# Side-chain swaps in a nanobody against a bacterial alpha/beta hydrolase

The starting design is a nanobody that sits with its CDR2 loop against a largely hydrophobic patch on a bacterial alpha/beta hydrolase family protein. All structures and binding outcomes here are computed predictions, and none comes from an experiment.

Target: MTDVIFVHGALVRDGAWWWRPTADLLEARAGLRSRALALPSCGETADPGRASDPASPRSAPAADAPPAPGLVEDAAALRRLLDDVEDDVVVVAHSYGGTVVAEAGRHPAVARLLLVSSYLPDVGATQASLLADEPDPVAIGDAGGGLLALEGHDAGSFGARFLQDADPVVQREAWSRVTGQSAGAFVTPTTAAGWQGVDSTYLVCADDRSTTPELQRRHAARATRSVELPTGHHPFVTRPDLVAEQVLARRS

Starting nanobody: QVQLQESGGGLVQAGGSLRLSCAASGHWRKILEVGWFRQAPGKEREFVGAIIWIIGLASYADSVKDRFTISRDNAKNTVYLEMNNLKPEDTAVYYCAANENFNPKDYKEDEWDYWGQGTQVTVSS

Co-folded model of the target and the binder:
Amino acid sequence: MTDVIFVHGALVRDGAWWWRPTADLLEARAGLRSRALALPSCGETADPGRASDPASPRSAPAADAPPAPGLVEDAAALRRLLDDVEDDVVVVAHSYGGTVVAEAGRHPAVARLLLVSSYLPDVGATQASLLADEPDPVAIGDAGGGLLALEGHDAGSFGARFLQDADPVVQREAWSRVTGQSAGAFVTPTTAAGWQGVDSTYLVCADDRSTTPELQRRHAARATRSVELPTGHHPFVTRPDLVAEQVLARRS
Amino acid sequence: QVQLQESGGGLVQAGGSLRLSCAASGHWRKILEVGWFRQAPGKEREFVGAIIWIIGLASYADSVKDRFTISRDNAKNTVYLEMNNLKPEDTAVYYCAANENFNPKDYKEDEWDYWGQGTQVTVSS
Repeated sequence: MTDVIFVHGALVRDGAWWWRPTADLLEARAGLRSRALALPSCGETADPGRASDPASPRSAPAADAPPAPGLVEDAAALRRLLDDVEDDVVVVAHSYGGTVVAEAGRHPAVARLLLVSSYLPDVGATQASLLADEPDPVAIGDAGGGLLALEGHDAGSFGARFLQDADPVVQREAWSRVTGQSAGAFVTPTTAAGWQGVDSTYLVCADDRSTTPELQRRHAARATRSVELPTGHHPFVTRPDLVAEQVLARRS
Repeated sequence: QVQLQESGGGLVQAGGSLRLSCAASGHWRKILEVGWFRQAPGKEREFVGAIIWIIGLASYADSVKDRFTISRDNAKNTVYLEMNNLKPEDTAVYYCAANENFNPKDYKEDEWDYWGQGTQVTVSS
């Protein structure tokens, strides 16, 4: 039985790590079972032998390798997970994860969306075009082999921008999970708007230094309702109590 | 409302290198993609390469792949074309172009919203 599905954001791996503090609270408080999607576009796969080398997560693939999975494959992975569950699931999506939810389309198993500093794009949008709405977008660049990577950061500057409300140990753990991601996640236009017609709560991260609260509020206006949190970009890590509260608030 | 200014053209010997710049001004924040085109004497304008401004992803025509590199500097609102191992057949007027929309895969010149004036590159043998 799966009550909650988590969809992580761009340029990170180890999806379950990001959601664990929130997943643990949901289990402890209400016995909720959850699954964390690992997005194919971030190099995560069901093959443990291929995905288990953390020493070189940003290594460029061989020139003759097949194209890396992109937005289409991320959305298909979400849809396959939804096909395996009973109805009445809450999908919790972070950042780029909302674009994955949009591309996955409407699914009868989804009862509600929780969108965390995320996007509710129209059909035809690309993640690149959504990022362009920022006055100072997060720097991303070509890492070769069809991959994009975060630019201009080290562990310290990453922590200051993306996790300023976390302690340094958490910041370093998060930094070790930043990875390359297929360009197809960013440049493939959406073909569906799976958030339309679904009950949703948008969590505005009011101290977010990567996705500005102003951009978040524009997307939040498209959700059924919104709540402002006094957090940076990752409340499910830094204030999992606030995220869990929102998952539980509308269970009935 | 967007102005593009190329610079950096000139005369260079075969095998040499040159860097062109395309500086954007005006309402440049609505630009999603910047491209480079070139026109040799008596030829039609041809695509050289393009970069998606926000994510720094570049693509190239086959004839210049591995020799040319496109990059950008967001602080200066500038796109660069680094041309290495230049050949006489690279002699052309080089133009930058910009688009408010994500460009189609064929990069036809009539699909671009804004154009610069061009800068001459001459490669001597």

Numbering is sequential along each chain, not by an antibody scheme. In CDR2, I54 rests on target A128, L131 and P137, I55 on target A128, I140, L148 and F186, and L57 on target L148 and A183. In CDR1, L32 meets target S129, and R29 hydrogen-bonds to the backbone of target P135. Framework R72 hydrogen-bonds to the backbone of target I140 and forms a salt bridge with target E151.

## I54V and N103D

The candidate carrying I54V and N103D ranks higher than the start. Valine, a carbon shorter than isoleucine, keeps target A128, L131 and P137 and adds A132, while CDR3 position 103 makes no lasting contact before or after. A better fit at 54 is plausible, though neither swap is tested alone. Both carry forward into the running best.

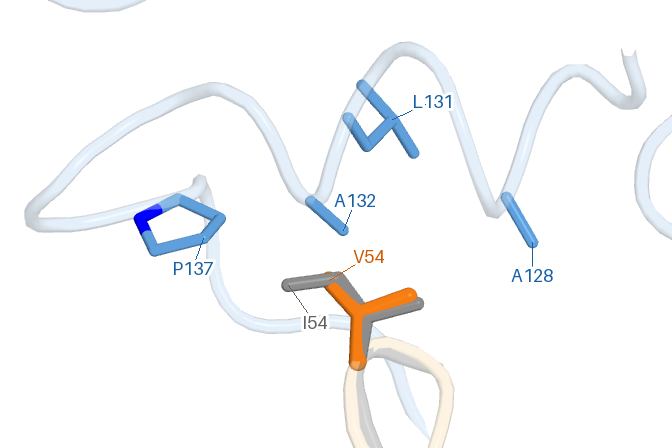
I54V is shown with the old side chain gray, the new one orange, and target A128, L131, A132 and P137 blue. Here and below, any dashes link polar atoms that lie close in one sampled model; the discussion ignores those that don't recur across predictions.

## R29K and I55T

Combining R29K with I55T gives a large predicted loss. The candidate has no reliable placement, so its contacts are unknown. Lysine may not reproduce the arginine's hydrogen bond to target P135, and threonine would bring a hydroxyl among the nonpolar target residues around position 55.

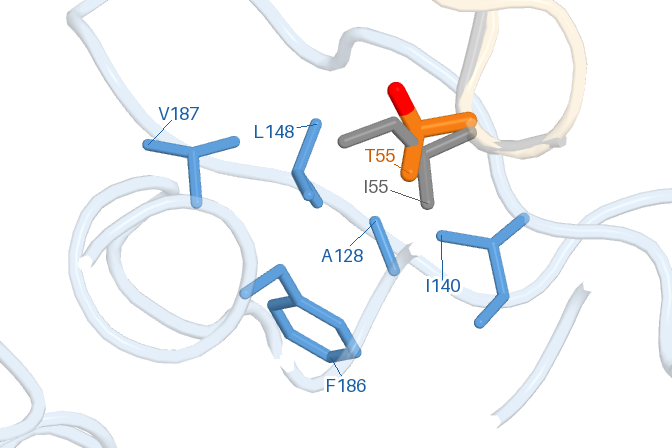
I55T is overlaid on the earlier pose beside target A128, I140, L148, F186 and V187.

## R29Y and I55Y

With R29Y and I55Y, predicted affinity is far lower, and no dependable binding geometry emerges. Tyrosine may be too bulky for the space isoleucine fills beside target I140, L148 and F186, but removing the arginine that bonds to target P135 could also matter.

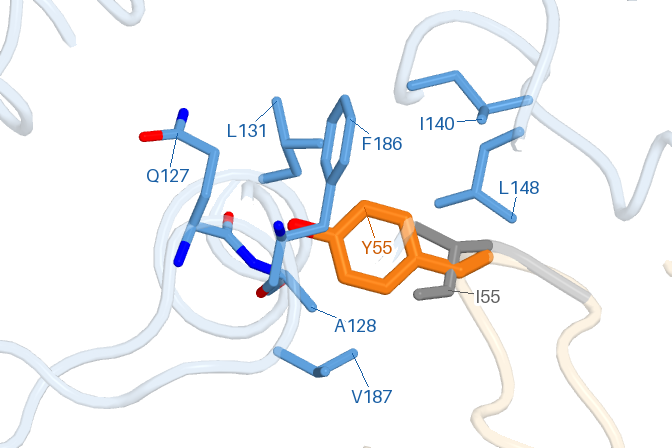
I55Y is superimposed on the earlier pose, with target residues including A128, I140, L148 and F186.

## L32P and G56D

The pair L32P and G56D is predicted to be strongly deleterious, leaving the nanobody's position uncertain. In the running best, L32 lies against target S129 and G56 grazes target I140 and D142. Proline could distort CDR1, while aspartate would restrict the CDR2 backbone and put a negative charge near target D142.

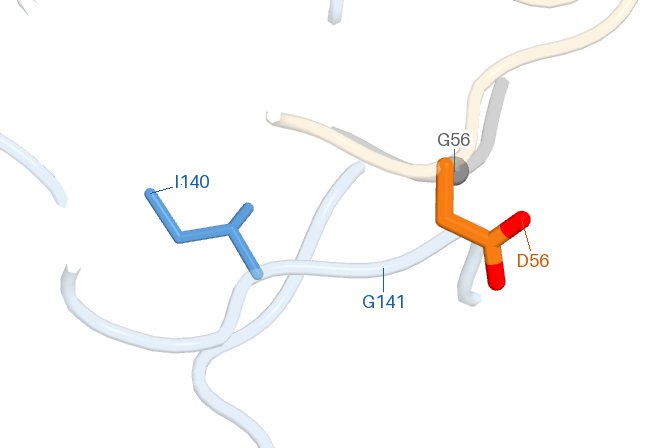
G56D appears beside target I140 and G141.

## F102K and D110E

The modelled interaction gets stronger with F102K and D110E, both in CDR3. In the running best, F102 leans on target T126 and V187, whereas the lysine finds no steady partner in this candidate. Position 110 has none in either form, and binder V54 loses target P137. The contacts do not explain the gain. Both swaps are kept.

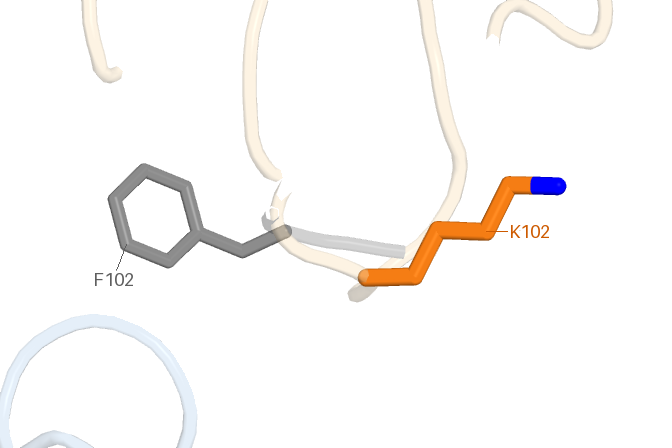
F102K is shown with the old binder laid onto the new pose and no target residue near enough to draw.

## L32T and V54L

Swapping in L32T and V54L ranks far lower, with no trustworthy model of the complex. Binder V54 had fitted against target A128, L131 and A132, where the longer, differently branched leucine may crowd. Threonine might also give up the light contact of binder L32 with target A128, S129 and A132.

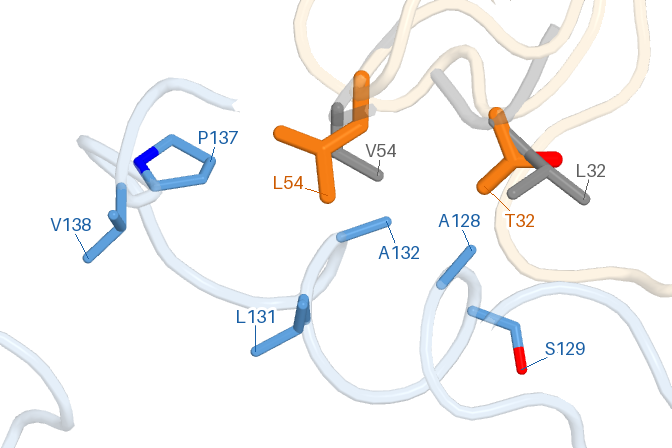
V54L and L32T are drawn with target A128, S129, L131, A132, P137 and V138.

## L32F and L57G

A large predicted loss follows L32F and L57G, and the candidate cannot be placed with confidence. Phenylalanine enlarges a side chain that only brushed target A128, S129 and A132. Glycine removes the one covering target L148 and may loosen CDR2. This candidate alone cannot separate the two effects.

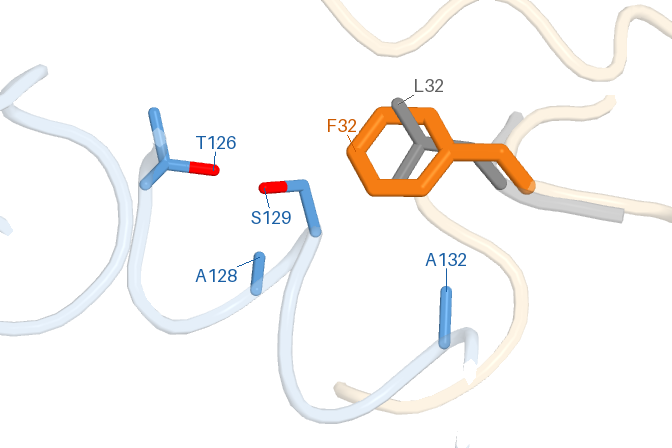
L32F is overlaid on the earlier pose near target T126, A128, S129 and A132.

## R29I, L32V, I55V and N101H

Together, R29I, L32V, I55V and N101H weaken the modelled interaction. Much packing survives: I29 meets target P135, V32 meets target S129, and V55 reaches target A128, I140, L148 and F186. Binder I52 even gains target V187, and binder K30 makes a backbone hydrogen bond with target A132.

However, H101 lacks the asparagine's hydrogen bond to target D133, binder V54 loses target A128, and binder K30 approaches the like charge of target R218. These costs may outweigh the additions, and the running best stands.

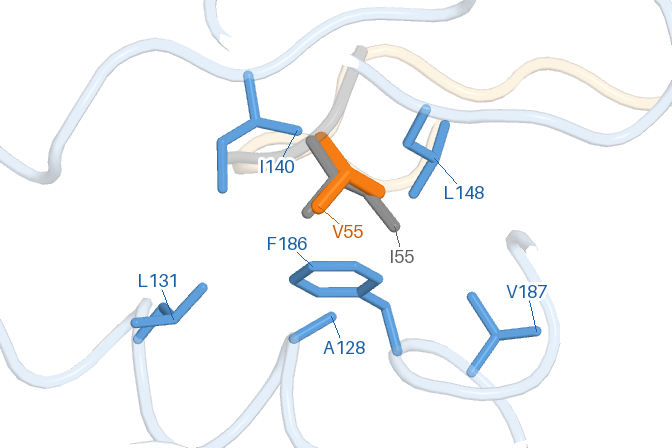
I55V is shown among target A128, L131, I140, L148, F186 and V187.

## I55Y and L57Y

Predicted affinity falls sharply with I55Y and L57Y, and no convincing pose results. Both original side chains touch target L148, with I55 also against target I140 and F186. Two large rings with polar tips probably overfill this shared surface, consistent with the earlier loss involving I55Y.

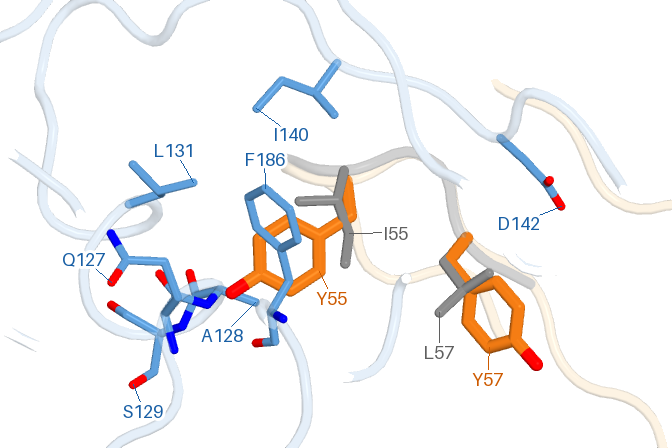
I55Y and L57Y are laid onto the earlier pose, with target residues including A128, I140, D142 and F186.

## L32F and P104V

L32F paired with P104V is predicted to be beneficial, and both join the running best. The phenyl ring settles against target A128, S129 and A132, a helical surface that leucine only skimmed. Binder L57 regains target A183, while position 104 has no lasting contact either way. Better coverage of the helix is a likely contributor, which suggests that the earlier loss with L32F owed more to L57G.

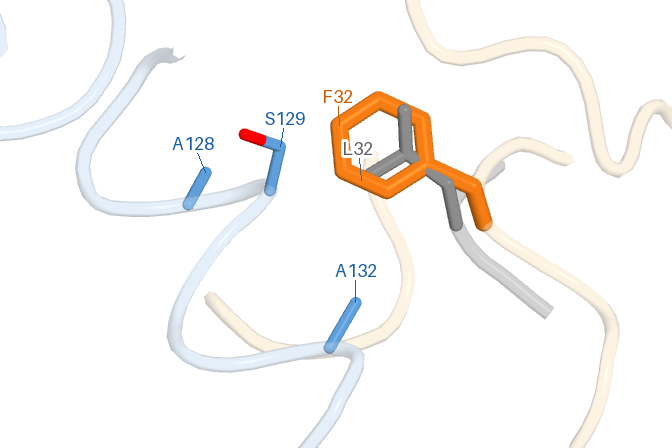
L32F is drawn with target A128, S129 and A132.

## R29A and L57F

R29A with L57F is predicted to be about neutral, so neither is kept. Alanine gives up what is by now a marginal contact with target P135. Phenylalanine retains target L148 and A183 and adds V187. Unless opposing effects cancel, the arginine is dispensable and position 57 tolerates a nonpolar ring.

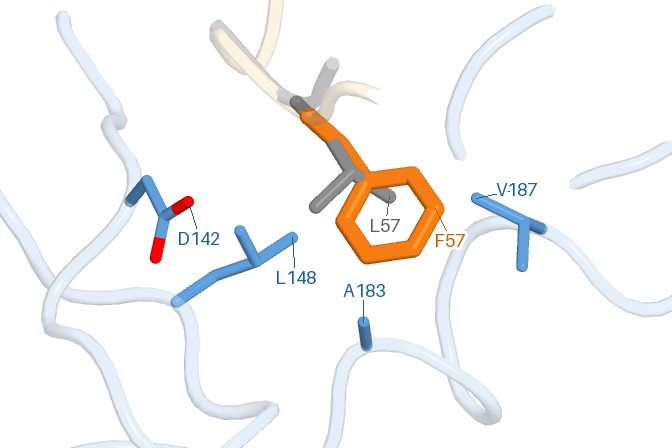
L57F appears with target D142, L148, A183 and V187.

## R29E and I55R

The candidate with R29E and I55R ranks far lower and lacks a credible docked arrangement. Binder R29 was only grazing target P135, although reversing its charge may carry a cost. The likelier problem is I55R, which would bury a long, charged side chain among nonpolar target A128, I140, L148 and F186.

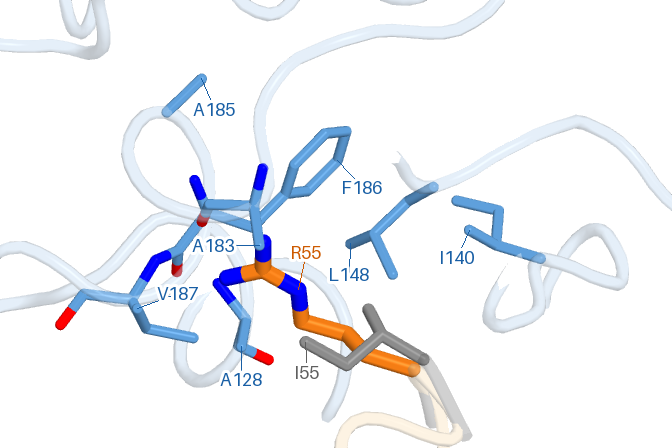
I55R is superimposed on the earlier pose, with target residues including A128, I140, L148 and F186.

## I55V and K102L

I55V and K102L make the modelled interaction much weaker. V55 holds target A128, I140 and L148 but falls short of F186. L102 skims target G124, A125, T126 and S129, where lysine had no steady partner. Binder F32 loses target A132, while binder L57 gains target V187. Thinner packing or the lost charge may be responsible. Since V55 reached target F186 in an earlier candidate, its shorter length is not a full explanation.

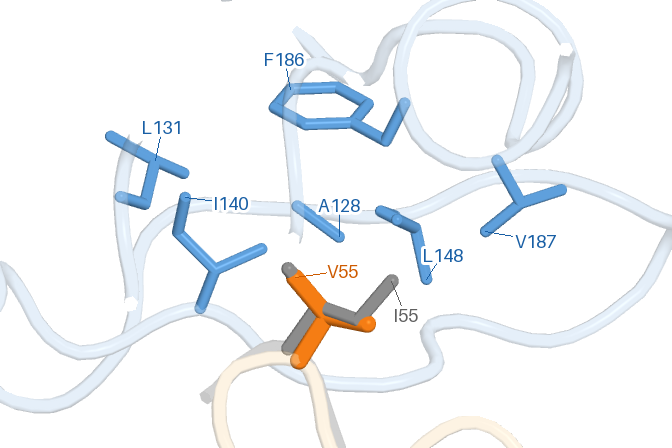
I55V is drawn beside target A128, L131, I140, L148, F186 and V187.

## V34T, W53M, N99K and K105S

The set V34T, W53M, N99K and K105S yields a predicted gain and is carried forward. None of these positions steadily touches the target before or after, but binder V104 now rests on target P189. The swaps may act indirectly through loop shape, and none can be credited individually.

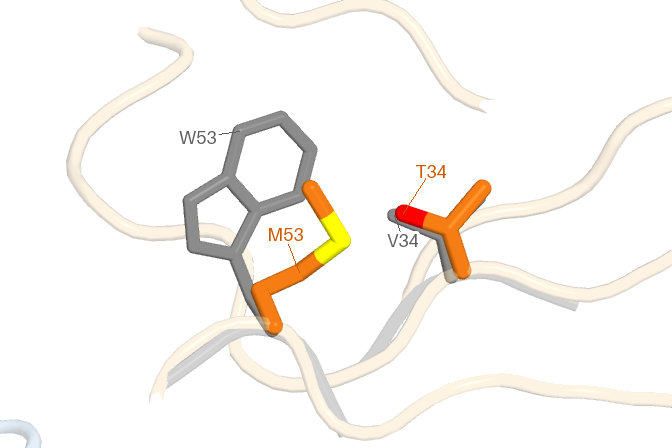
V34T and W53M are shown with no target residue close enough to draw.

## V54F and K102E

Predicted affinity is far lower with V54F and K102E. In the running best, K102 now touches target S129 and forms a salt bridge with target D133. Glutamate loses that bridge, though it hydrogen-bonds to target S129 and the backbone of target T126. F54 keeps valine's partners, but binder F32 loses target A128 and A132, and binder I55 loses target F186, while binder I52 gains target V187. The ring may push its neighbours off the surface, compounding the charge reversal.

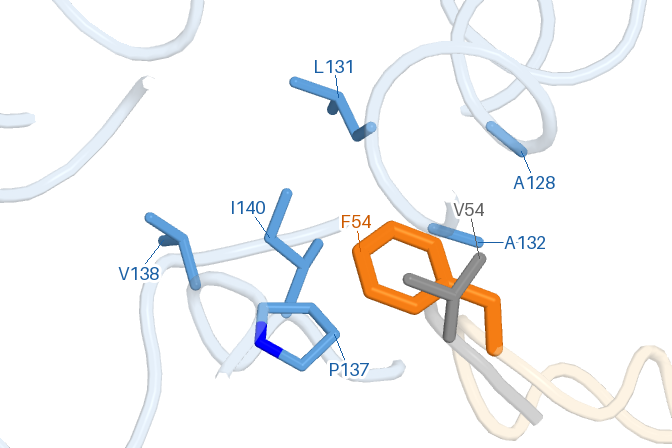
V54F appears among target A128, L131, A132, P137, V138 and I140.

## The final design and the target's preferences

The best design overall carries L32F, V34T, W53M, I54V, N99K, F102K, N103D, P104V, K105S and D110E. It ranks far higher than the start, and its interface is predicted with confidence.

Final nanobody: QVQLQESGGGLVQAGGSLRLSCAASGHWRKIFETGWFRQAPGKEREFVGAIIMVIGLASYADSVKDRFTISRDNAKNTVYLEMNNLKPEDTAVYYCAAKENKDVSDYKEEEWDYWGQGTQVTVSS

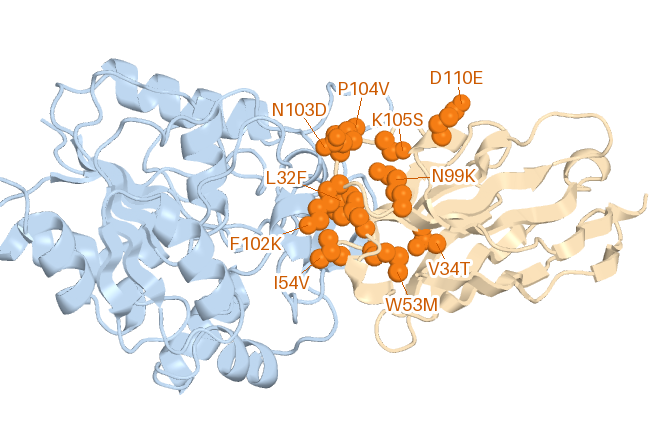
The final complex shows the target in pale blue and the binder in pale orange, with side chains that differ from the start as orange spheres.

The predictions favor a closely fitted hydrophobic CDR2: valine at 54 against target A128, L131, A132 and P137, isoleucine at 55 against target A128, I140, L148 and F186, and leucine or perhaps phenylalanine at 57 over target L148 and A183. Around this core, they favor phenylalanine at 32 on the target helix, lysine at 102 near target D133, and valine at 104 on target P189. Binder R72, never varied, keeps its polar links to target I140 and E151.

Because swaps always come in groups, what to avoid is also an inference. Every candidate that replaces binder I55 ranks lower, whether the substitute is smaller, polar, aromatic or charged. The predictions likewise disfavor candidates with leucine or phenylalanine at 54, aspartate at 56, glycine or tyrosine at 57, a smaller residue at 32, or leucine or glutamate in place of lysine at 102.